Our starting design is a 116-residue nanobody, and its target is a MazZ domain-containing dATP/dGTP diphosphohydrolase from Bacteroidota, possibly just one domain of that protein.

Target: MDIIALEKERLEWSLRTFTEATPMGSLQKAKEEIREIEEDITKNIKNPVEYADAIMCIFDVAARMGISAEEVMIAYEEKLTINMKRTWKKNSNNSYSHIKS

Starting binder: EVQLVESGGGQVETGGSLRLSCQASGSTSSINLMAWFRQRPGKEREFVATISWDYGWTTYGSSVKGRFTISRDNAKSTVYLQMNSLKPEDTAVYYCYAIQVYSPSWGQGTQVTVSS

Folding the sequences together gives this model.
């Protein structure tokens, strides 16, 4: 299963189906999907569909800003490499932030 | 606000070629994508092709893949649609489309007629 090929199919479908959609509109939808994930976490519900919905929304935002899924995944790989070399500190909410030099 | 003006429509015989142009004006620096849609007689508007403004990647509708090519000239704020191997079912009004952060913009359309 190739995420780049899937995203090309999804974008073509999204463009012909949602002709009035905008990057900002898709971002608001992404925020809603993230809120659904938060509710699932609070209830300890393990539902991969909400995560897939959020991922599709984020790719749609990028695409409608003129950034392809391929470009996102290249940046993902580069950023992963960078982050693995960074030093991190724990925040009070149990997330982590990198220490700037 | 962006204004879009299509040109290059007309009549052409089956198997022929035609090139459409769409020139953008106004606040063109905020364009993210440009695209072509078409509306065939009695049908809903359908997606034809899109190109990202900065990076130049493209996506095509299945009915035109391999026959149509979208391209752009950022210096002229213009997008093109090269239509080859035209068929009668390609007869439609072709609309230029641009997407910005908060709203899309549509051109007024240009008629393409493909005769048998």
């Amino acid at each position: 299963m190739d995420i780049i090929a899937l995203e090309k199919e999804r974008l073509e479908w999204s463009l012909r189906t949602f002709t009035e959609a905008t990057p900002m509109g898709s971002l608001q939808k992404a925020k809603e999907e993230i809120r659904e994930i938060e509710e699932d976490i609070t209830k300890n519900i393990k539902n991969p569909v909400e995560y897939a919905d959020a991922i599709m929304c984020i790719f749609d935002v990028a695409a409608r800003m003129g950034i392809s899924a391929e470009e996102v995944m290249i940046a993902y790989e580069e950023k992963l490499t960078i982050n693995m070399k960074r030093t991190w500190k724990k925040n009070s909410n149990n997330s982590y932030s990198h220490i700037k030099s | 606000e962006v204004q879009l003006v299509e040109s290059g429509g007309g009549q052409v015989e089956t198997g022929g070629s035609l090139r459409l142009s769409c020139q953008a004006s106004g606040s063109t620096s905020s364009i993210n994508l440009m695209a072509w849609f078409r509306q065939r007689p009695g049908k809903e508007r359908e997606f034809v092709a899109t190109i990202s403004w900065d990076y130049g990647w493209t996506t095509y509708g299945s009915s035109v893949k391999g026959r149509f090519t979208i391209s752009r000239d950022n210096a002229k704020s213009t997008v093109y649609l090269q239509m080859n191997s035209l068929k009668p079912e390609d007869t439609a009004v072709y609309y230029c489309y641009a997407i910005q952060v908060y709203s899309p913009s549509w051109g007024q359309g240009t008629q393409v007629t493909v005769s048998s």

Every structure and binding change here is computed, with nothing measured in the lab. Numbering runs sequentially along each chain, without an antibody scheme.

The binder's framework lies against a target helix and the following loop, with Phe37, Phe47 and Trp106 covering the target's Glu12, Leu15, Arg16, Thr19 and Glu20. CDR1 and CDR2 meet the stretch from Met65 to Glu71, while CDR3 runs along Thr19 to Met24. Each candidate carries swaps in the binder and is compared with the template, the best design so far.

True or false: compared with the starting design, Thr50Gln, Ser52Leu and Tyr97Leu change binding very little.

Prediction: false; binding deteriorates. In the template, Thr50 rests against the target's Leu15, Ser52 sits against Gly66, and Tyr97 hydrogen-bonds to the backbone of Thr19. The candidate has no reliable pose, so its contacts are unknown. Larger side chains may crowd positions 50 and 52, and leucine cannot supply Tyr97's hydrogen bond.

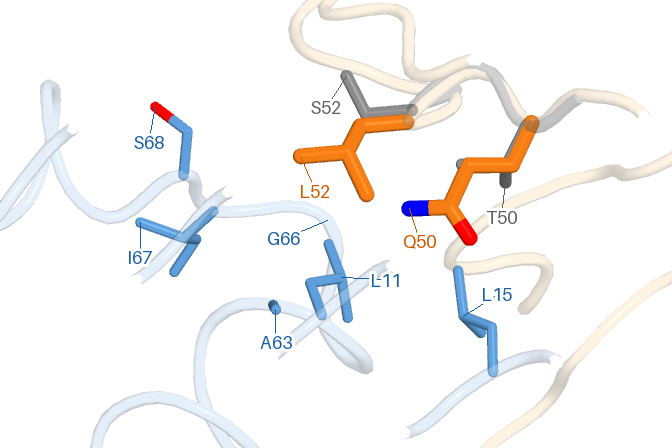
Ser52Leu and Thr50Gln, laid onto the earlier pose near Leu15 and Gly66, with old side chains gray, new ones orange and target residues blue. Each close-up shows one of several predicted models, with close polar atoms joined by dashes; some don't hold up in repeat predictions, and the text doesn't count them.

Should a candidate with Trp57Val and Tyr102Ser bind worse than the template?

Prediction: yes, worse. Trp57 in CDR2 spreads across the target's Leu11, Gly66, Ile67 and Ser68 and hydrogen-bonds to the Gly66 backbone, while Tyr102 in CDR3 leans on Met24. The model cannot place this candidate with confidence. Both swaps replace aromatic rings with small groups, which probably leaves too little contact surface.

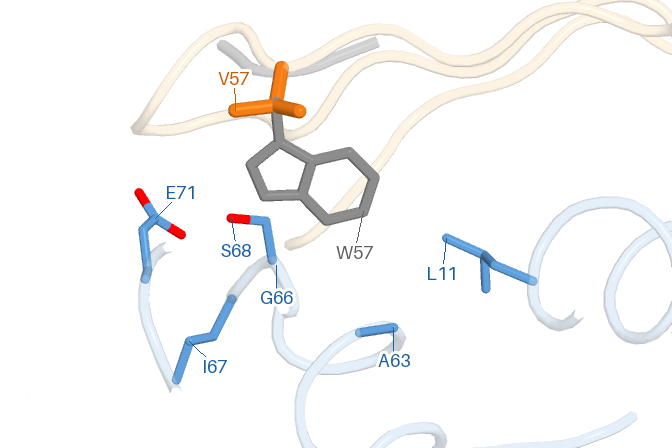
Trp57Val beside the target's Leu11, Gly66, Ile67 and Ser68.

Is it true that Asn32Ile, Tyr97Phe and Pro104Glu would leave binding unaffected?

Prediction: no, binding would drop. The template's Asn32 touches the target's Met65, and its Pro104 touches Glu20. Again no dependable pose emerges. Phenylalanine lacks the hydroxyl with which Tyr97 can bond to Thr19, and Glu104 would bring a negative charge toward Glu20, so either could contribute.

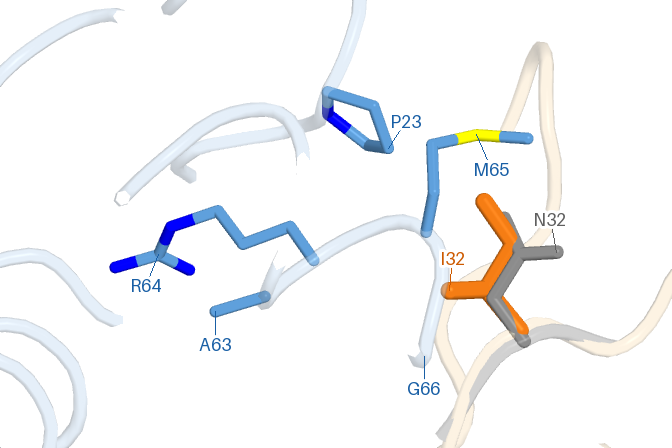
Asn32Ile, laid onto the earlier pose near the target's Arg64, Met65 and Gly66.

Would Tyr55Lys, Gln100Ser and Pro104Val impair recognition of the target?

Prediction: no, recognition would improve greatly. Tyr55 simply lies against the target's Glu71, whereas Lys55 forms a salt bridge with it. Val104 keeps the contact with Glu20, and position 100 only grazes Thr22 and Pro23 with either side chain. The binder's Val101 loses its packing against Met24. The new charge pair is the clearest explanation, though it is not tested alone. This candidate becomes the template, with all three swaps.

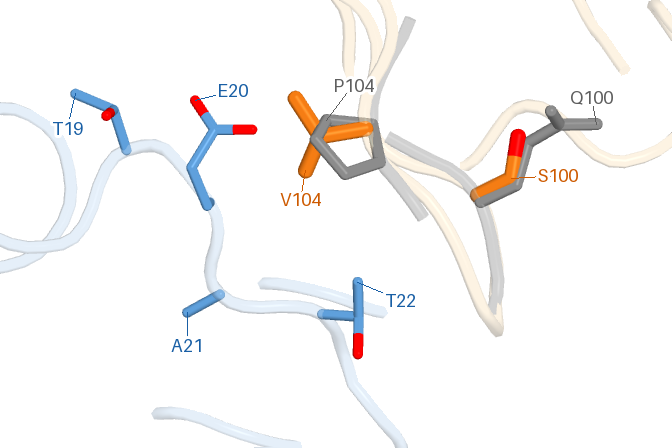
Pro104Val and Gln100Ser beside the target's Thr19, Glu20, Ala21 and Thr22.

Is binding diminished with Leu33Gln, Ile99Glu and Val101Leu?

Prediction: yes, sharply diminished. In the template, Leu33 brushes the target's Ala63, Arg64 and Gly66, and Ile99 nestles against Pro23 and Arg64. Val101 touches Met65 and makes a backbone-to-backbone hydrogen bond with Met24. The candidate finds no convincing pose. Polar groups at 33 and 99 may be costly to bury, even with Arg64 available as a partner for glutamate.

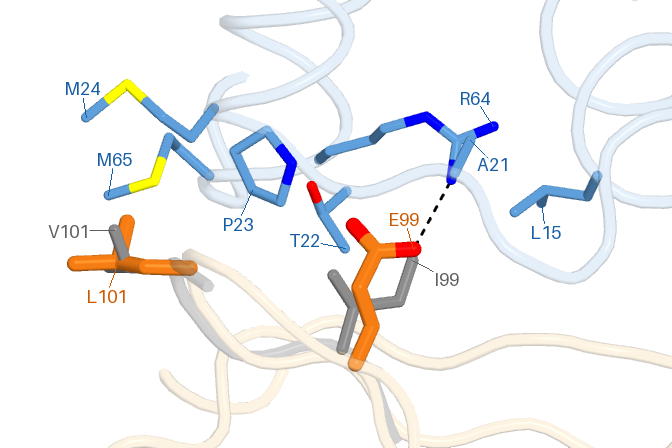
Ile99Glu and Val101Leu near the target's Pro23, Met24, Arg64 and Met65.

Are Asn32Ile, Trp57Lys and Val101His bad news for binding?

Prediction: yes, binding suffers badly. In this template, Asn32 hydrogen-bonds to the target's Arg64 backbone, and Trp57 adds a bond to Glu71 to its earlier contacts. With no trustworthy pose, we can only infer the cause. Isoleucine has no polar side-chain group, lysine cannot reproduce tryptophan's broad flat face, and histidine brings a polar ring toward Met65.

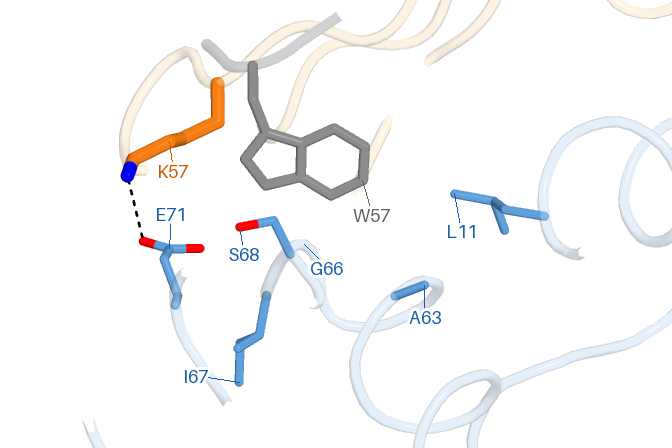
Trp57Lys among the target's Leu11, Gly66, Ser68 and Glu71.

True or false: Asn32Thr and Ile99Leu change binding very little.

Prediction: true. Thr32 preserves the hydrogen bond to the target's Arg64 backbone and the contact with Met65. Leu99 keeps Pro23 and Arg64 and also reaches Thr22, while the binder's Leu33 and Trp57 pick up Arg64 and Ala63 respectively. These conservative swaps appear tolerated, but the added contacts bring no clear benefit, and the template stays.

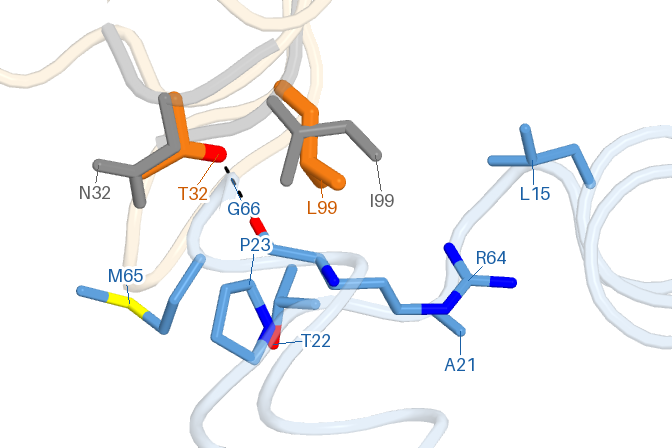
Ile99Leu and Asn32Thr near the target's Thr22, Pro23, Arg64 and Met65.

Should we expect Thr59Leu and Val101Pro to bind worse than the template?

Prediction: no, this candidate should bind better. Thr59 scarcely reaches the target's Lys8, but Leu59 fits against Lys8, Leu11 and Glu12. Even charged residues have hydrocarbon stems for a leucine to lie on. Pro101 gives up the Met65 contact but retains the backbone bond with Met24, and its ring may steady CDR3. Both swaps enter the template.

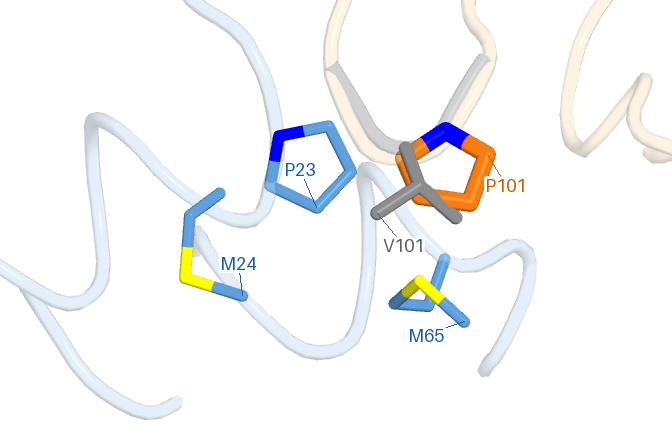
Val101Pro beside the target's Pro23, Met24 and Met65.

Would Asn32Gly, Tyr97Lys and Ser100Gln leave binding unaffected?

Prediction: no, binding would rise. Gly32 loses the bond to the target's Arg64 and only skims that region. Lys97 keeps the hydrogen bond to the Thr19 backbone, despite bringing a positive charge near Arg64, and the restored Gln100 remains peripheral. Elsewhere, Leu33 settles against Ala63 and Arg64 and Pro101 meets Met65, while Phe37 leaves Leu15 and Ile99 leaves Arg64. These mixed changes do not clearly explain the gain. All three swaps are carried forward.

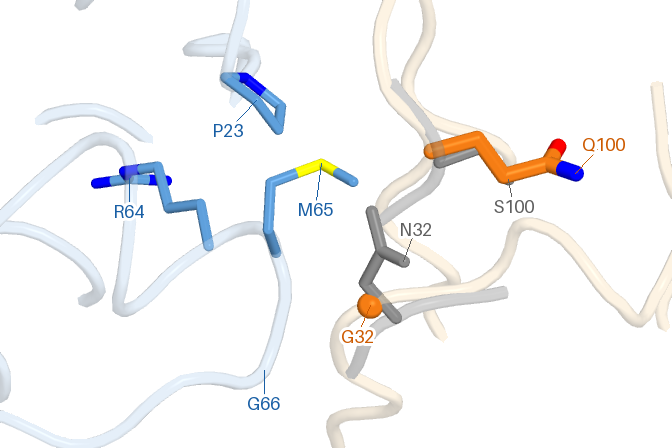
Asn32Gly and Ser100Gln near the target's Pro23, Arg64, Met65 and Gly66.

Suppose someone claims that Leu59Thr and Val104Pro would impair recognition. Is that true?

Prediction: true, recognition would be impaired. Both swaps restore starting residues. Thr59 retains the target's Glu12 but loses Lys8 and Leu11, and Pro104 makes only glancing contact with Glu20 and Thr22. The framework also gives up Phe47's contact with Glu12 and Trp106's hydrogen bond to Glu20. Thinner coverage at both sites plausibly explains the decline, and the template stands.

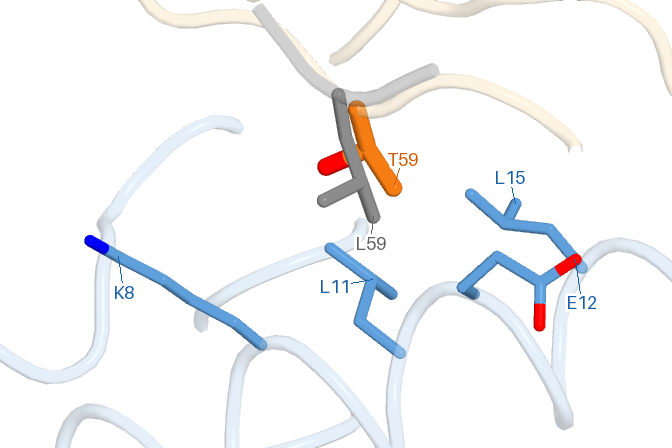
Leu59Thr against the target's Lys8, Leu11, Glu12 and Leu15.

Is binding diminished in a candidate with Leu33Ala and Tyr102Leu?

Prediction: yes, and by a wide margin. Leu33 lies against the target's Ala63 and Arg64, whereas Ala33 hardly reaches Arg64. Leu102 still touches Met24, as the tyrosine does. The visible loss is therefore in CDR1, where alanine seems too short, although removing the aromatic ring at 102 may matter too.

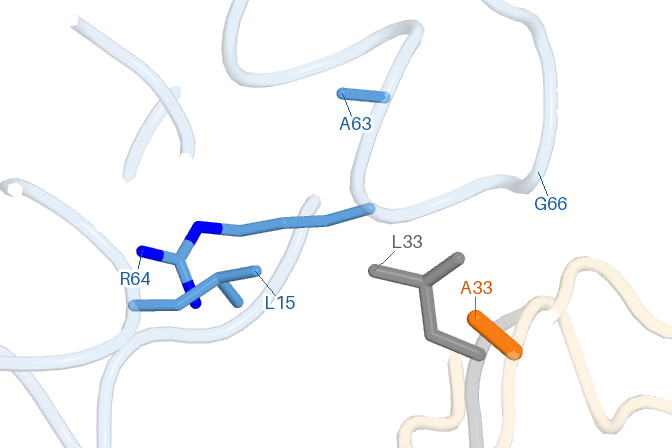
Leu33Ala near the target's Ala63, Arg64 and Gly66.

Do Trp57Phe, Gln100Arg and Pro101Val spell trouble for binding?

Prediction: yes, binding suffers. Phe57 keeps the target's Leu11 and Ser68 but loses Gly66 and Ile67. It also lacks tryptophan's ring NH, and the hydrogen bond to Gly66 disappears. Arg100 stays at the fringe, Val101 keeps proline's contacts and adds packing against Met24, and Ile99 slips off Pro23. The smaller ring at 57 is the likeliest cause.

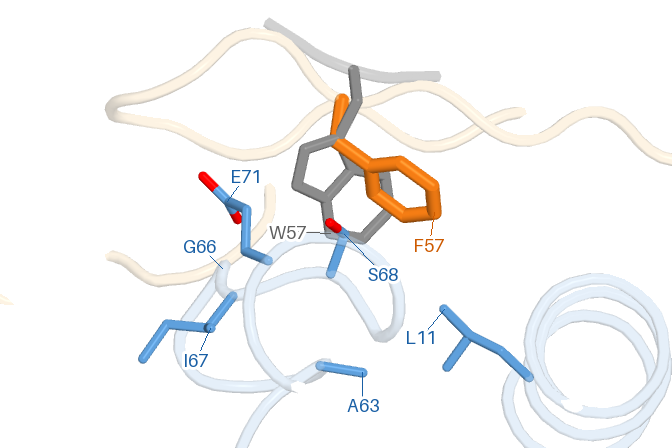
Trp57Phe beside the target's Leu11, Gly66, Ile67 and Ser68.

True or false: Gly32Ala, Trp57Phe and Ile99Val make very little difference to binding.

Prediction: false; binding deteriorates. Ala32 gains contact with the target's Met65, Val99 still meets Pro23, and Leu33 trades Ala63 for Gly66. Phe57 again loses Gly66, Ile67 and the hydrogen bond. Seeing the same losses with different accompanying swaps strengthens the case for tryptophan.

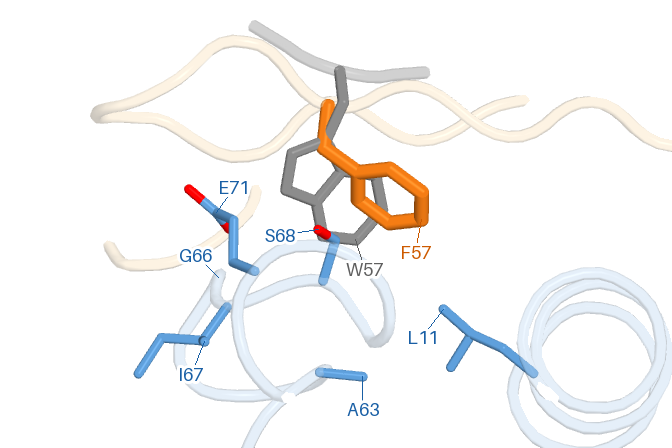
Trp57Phe with the target's Leu11, Ala63, Gly66, Ile67 and Ser68.

Should a candidate carrying Ser52Asn, Pro101Val and Val104Tyr bind worse than the template?

Prediction: yes, far worse. Asn52 adds a hydrogen bond to the target's Gly66 backbone, Tyr104 adds one to Glu20, and Val101 keeps proline's contacts. But the binder's Trp57 loses its bond to Gly66, and Trp106 loses its bond to Glu20. The newcomers seem to take over the tryptophans' partners, so a new hydrogen bond need not be a net gain.

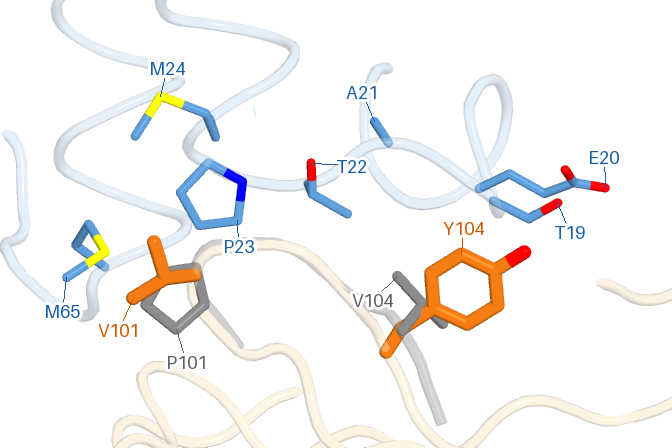
Pro101Val and Val104Tyr near the target's Glu20, Met24 and Met65.

Is it true that binding would be unaffected by Leu33Phe, Leu59Thr and Pro101Val?

Prediction: no, it would drop steeply. Phe33 touches the target's Ala63 and Arg64, as leucine does, and Val101 adds packing against Met24. Thr59 again loses Lys8 and Leu11, and the binder's Ser52 comes away from Gly66. The shorter side chain at 59 probably contributes, and the bulky ring at 33 may disturb its surroundings.

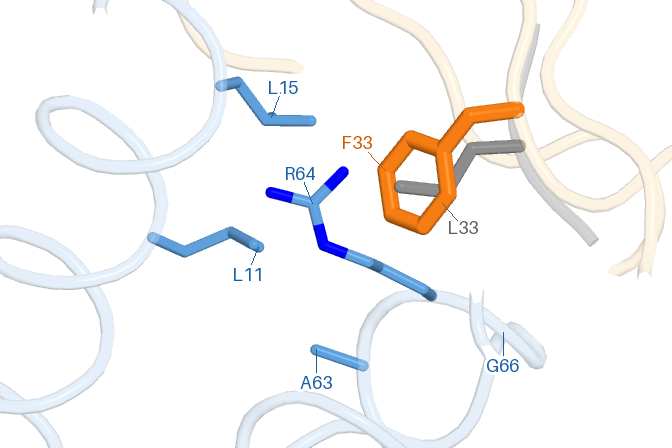
Leu33Phe near the target's Leu15, Ala63, Arg64 and Gly66.

Would Leu59Tyr and Pro101Phe impair recognition of the target?

Prediction: yes, severely. Tyr59 holds the target's Lys8 and Leu11 but loses Glu12. Phe101 preserves the backbone bond with Met24 and the Met65 contact, and the framework's Phe37 regains Leu15. Such modest changes hardly explain so large a fall, though the rings may fit less well than leucine and proline.

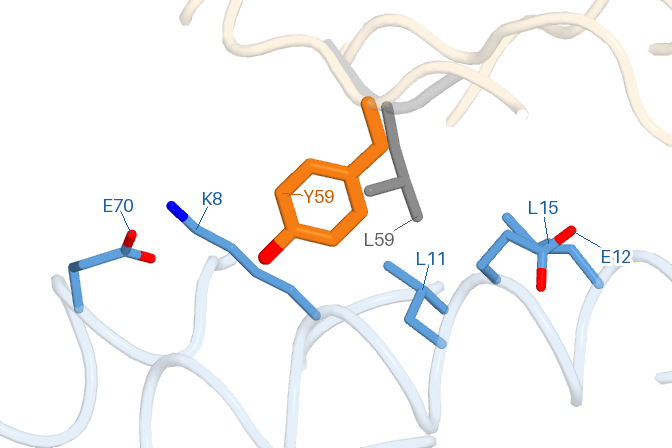
Leu59Tyr against the target's Lys8, Leu11 and Glu12.

The best design overall is therefore the template carrying Asn32Gly, Tyr55Lys, Thr59Leu, Tyr97Lys, Val101Pro and Pro104Val, with Gln100 back as it began. It is predicted to bind far better than the starting design, and its interface is modelled with confidence.

Final binder: EVQLVESGGGQVETGGSLRLSCQASGSTSSIGLMAWFRQRPGKEREFVATISWDKGWTLYGSSVKGRFTISRDNAKSTVYLQMNSLKPEDTAVYYCKAIQPYSVSWGQGTQVTVSS

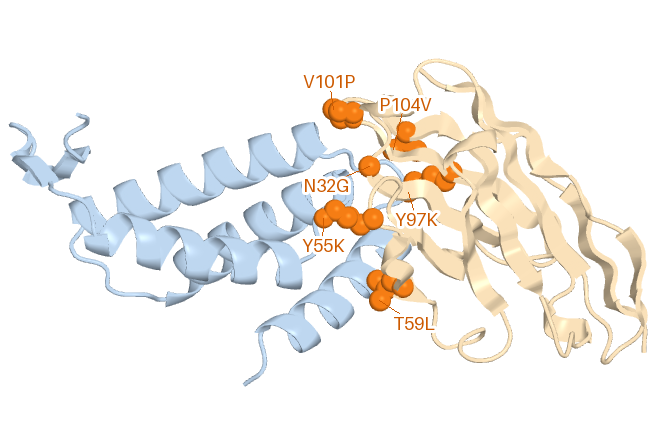
The whole final complex, with the target pale blue, the binder pale orange and side chains that differ from the start shown as orange spheres.

So what does this target want from a binder? Since swaps always come in groups, individual preferences remain inferences. In CDR2, the predictions favor tryptophan at 57 to cover the target's Leu11 and Gly66 to Ser68, a positive charge at 55 facing Glu71, and leucine at 59 along the helix at Lys8 to Glu12. In CDR1, they favor leucine at 33 against Ala63 and Arg64, with glycine beside it at 32.

In CDR3, they favor a hydrogen-bond donor at 97 for the Thr19 backbone, isoleucine or leucine at 99 against Pro23, proline at 101 and Tyr102 alongside Met24, and a compact valine at 104 beside Glu20. The framework's Phe37, Phe47 and Trp106 supply further contacts and are never varied.

The predictions argue against shrinking Trp57, making 33 or 99 polar, going smaller or aromatic at 33 or 59, and adding groups at 52 or 104 that compete for the tryptophans' hydrogen-bond partners.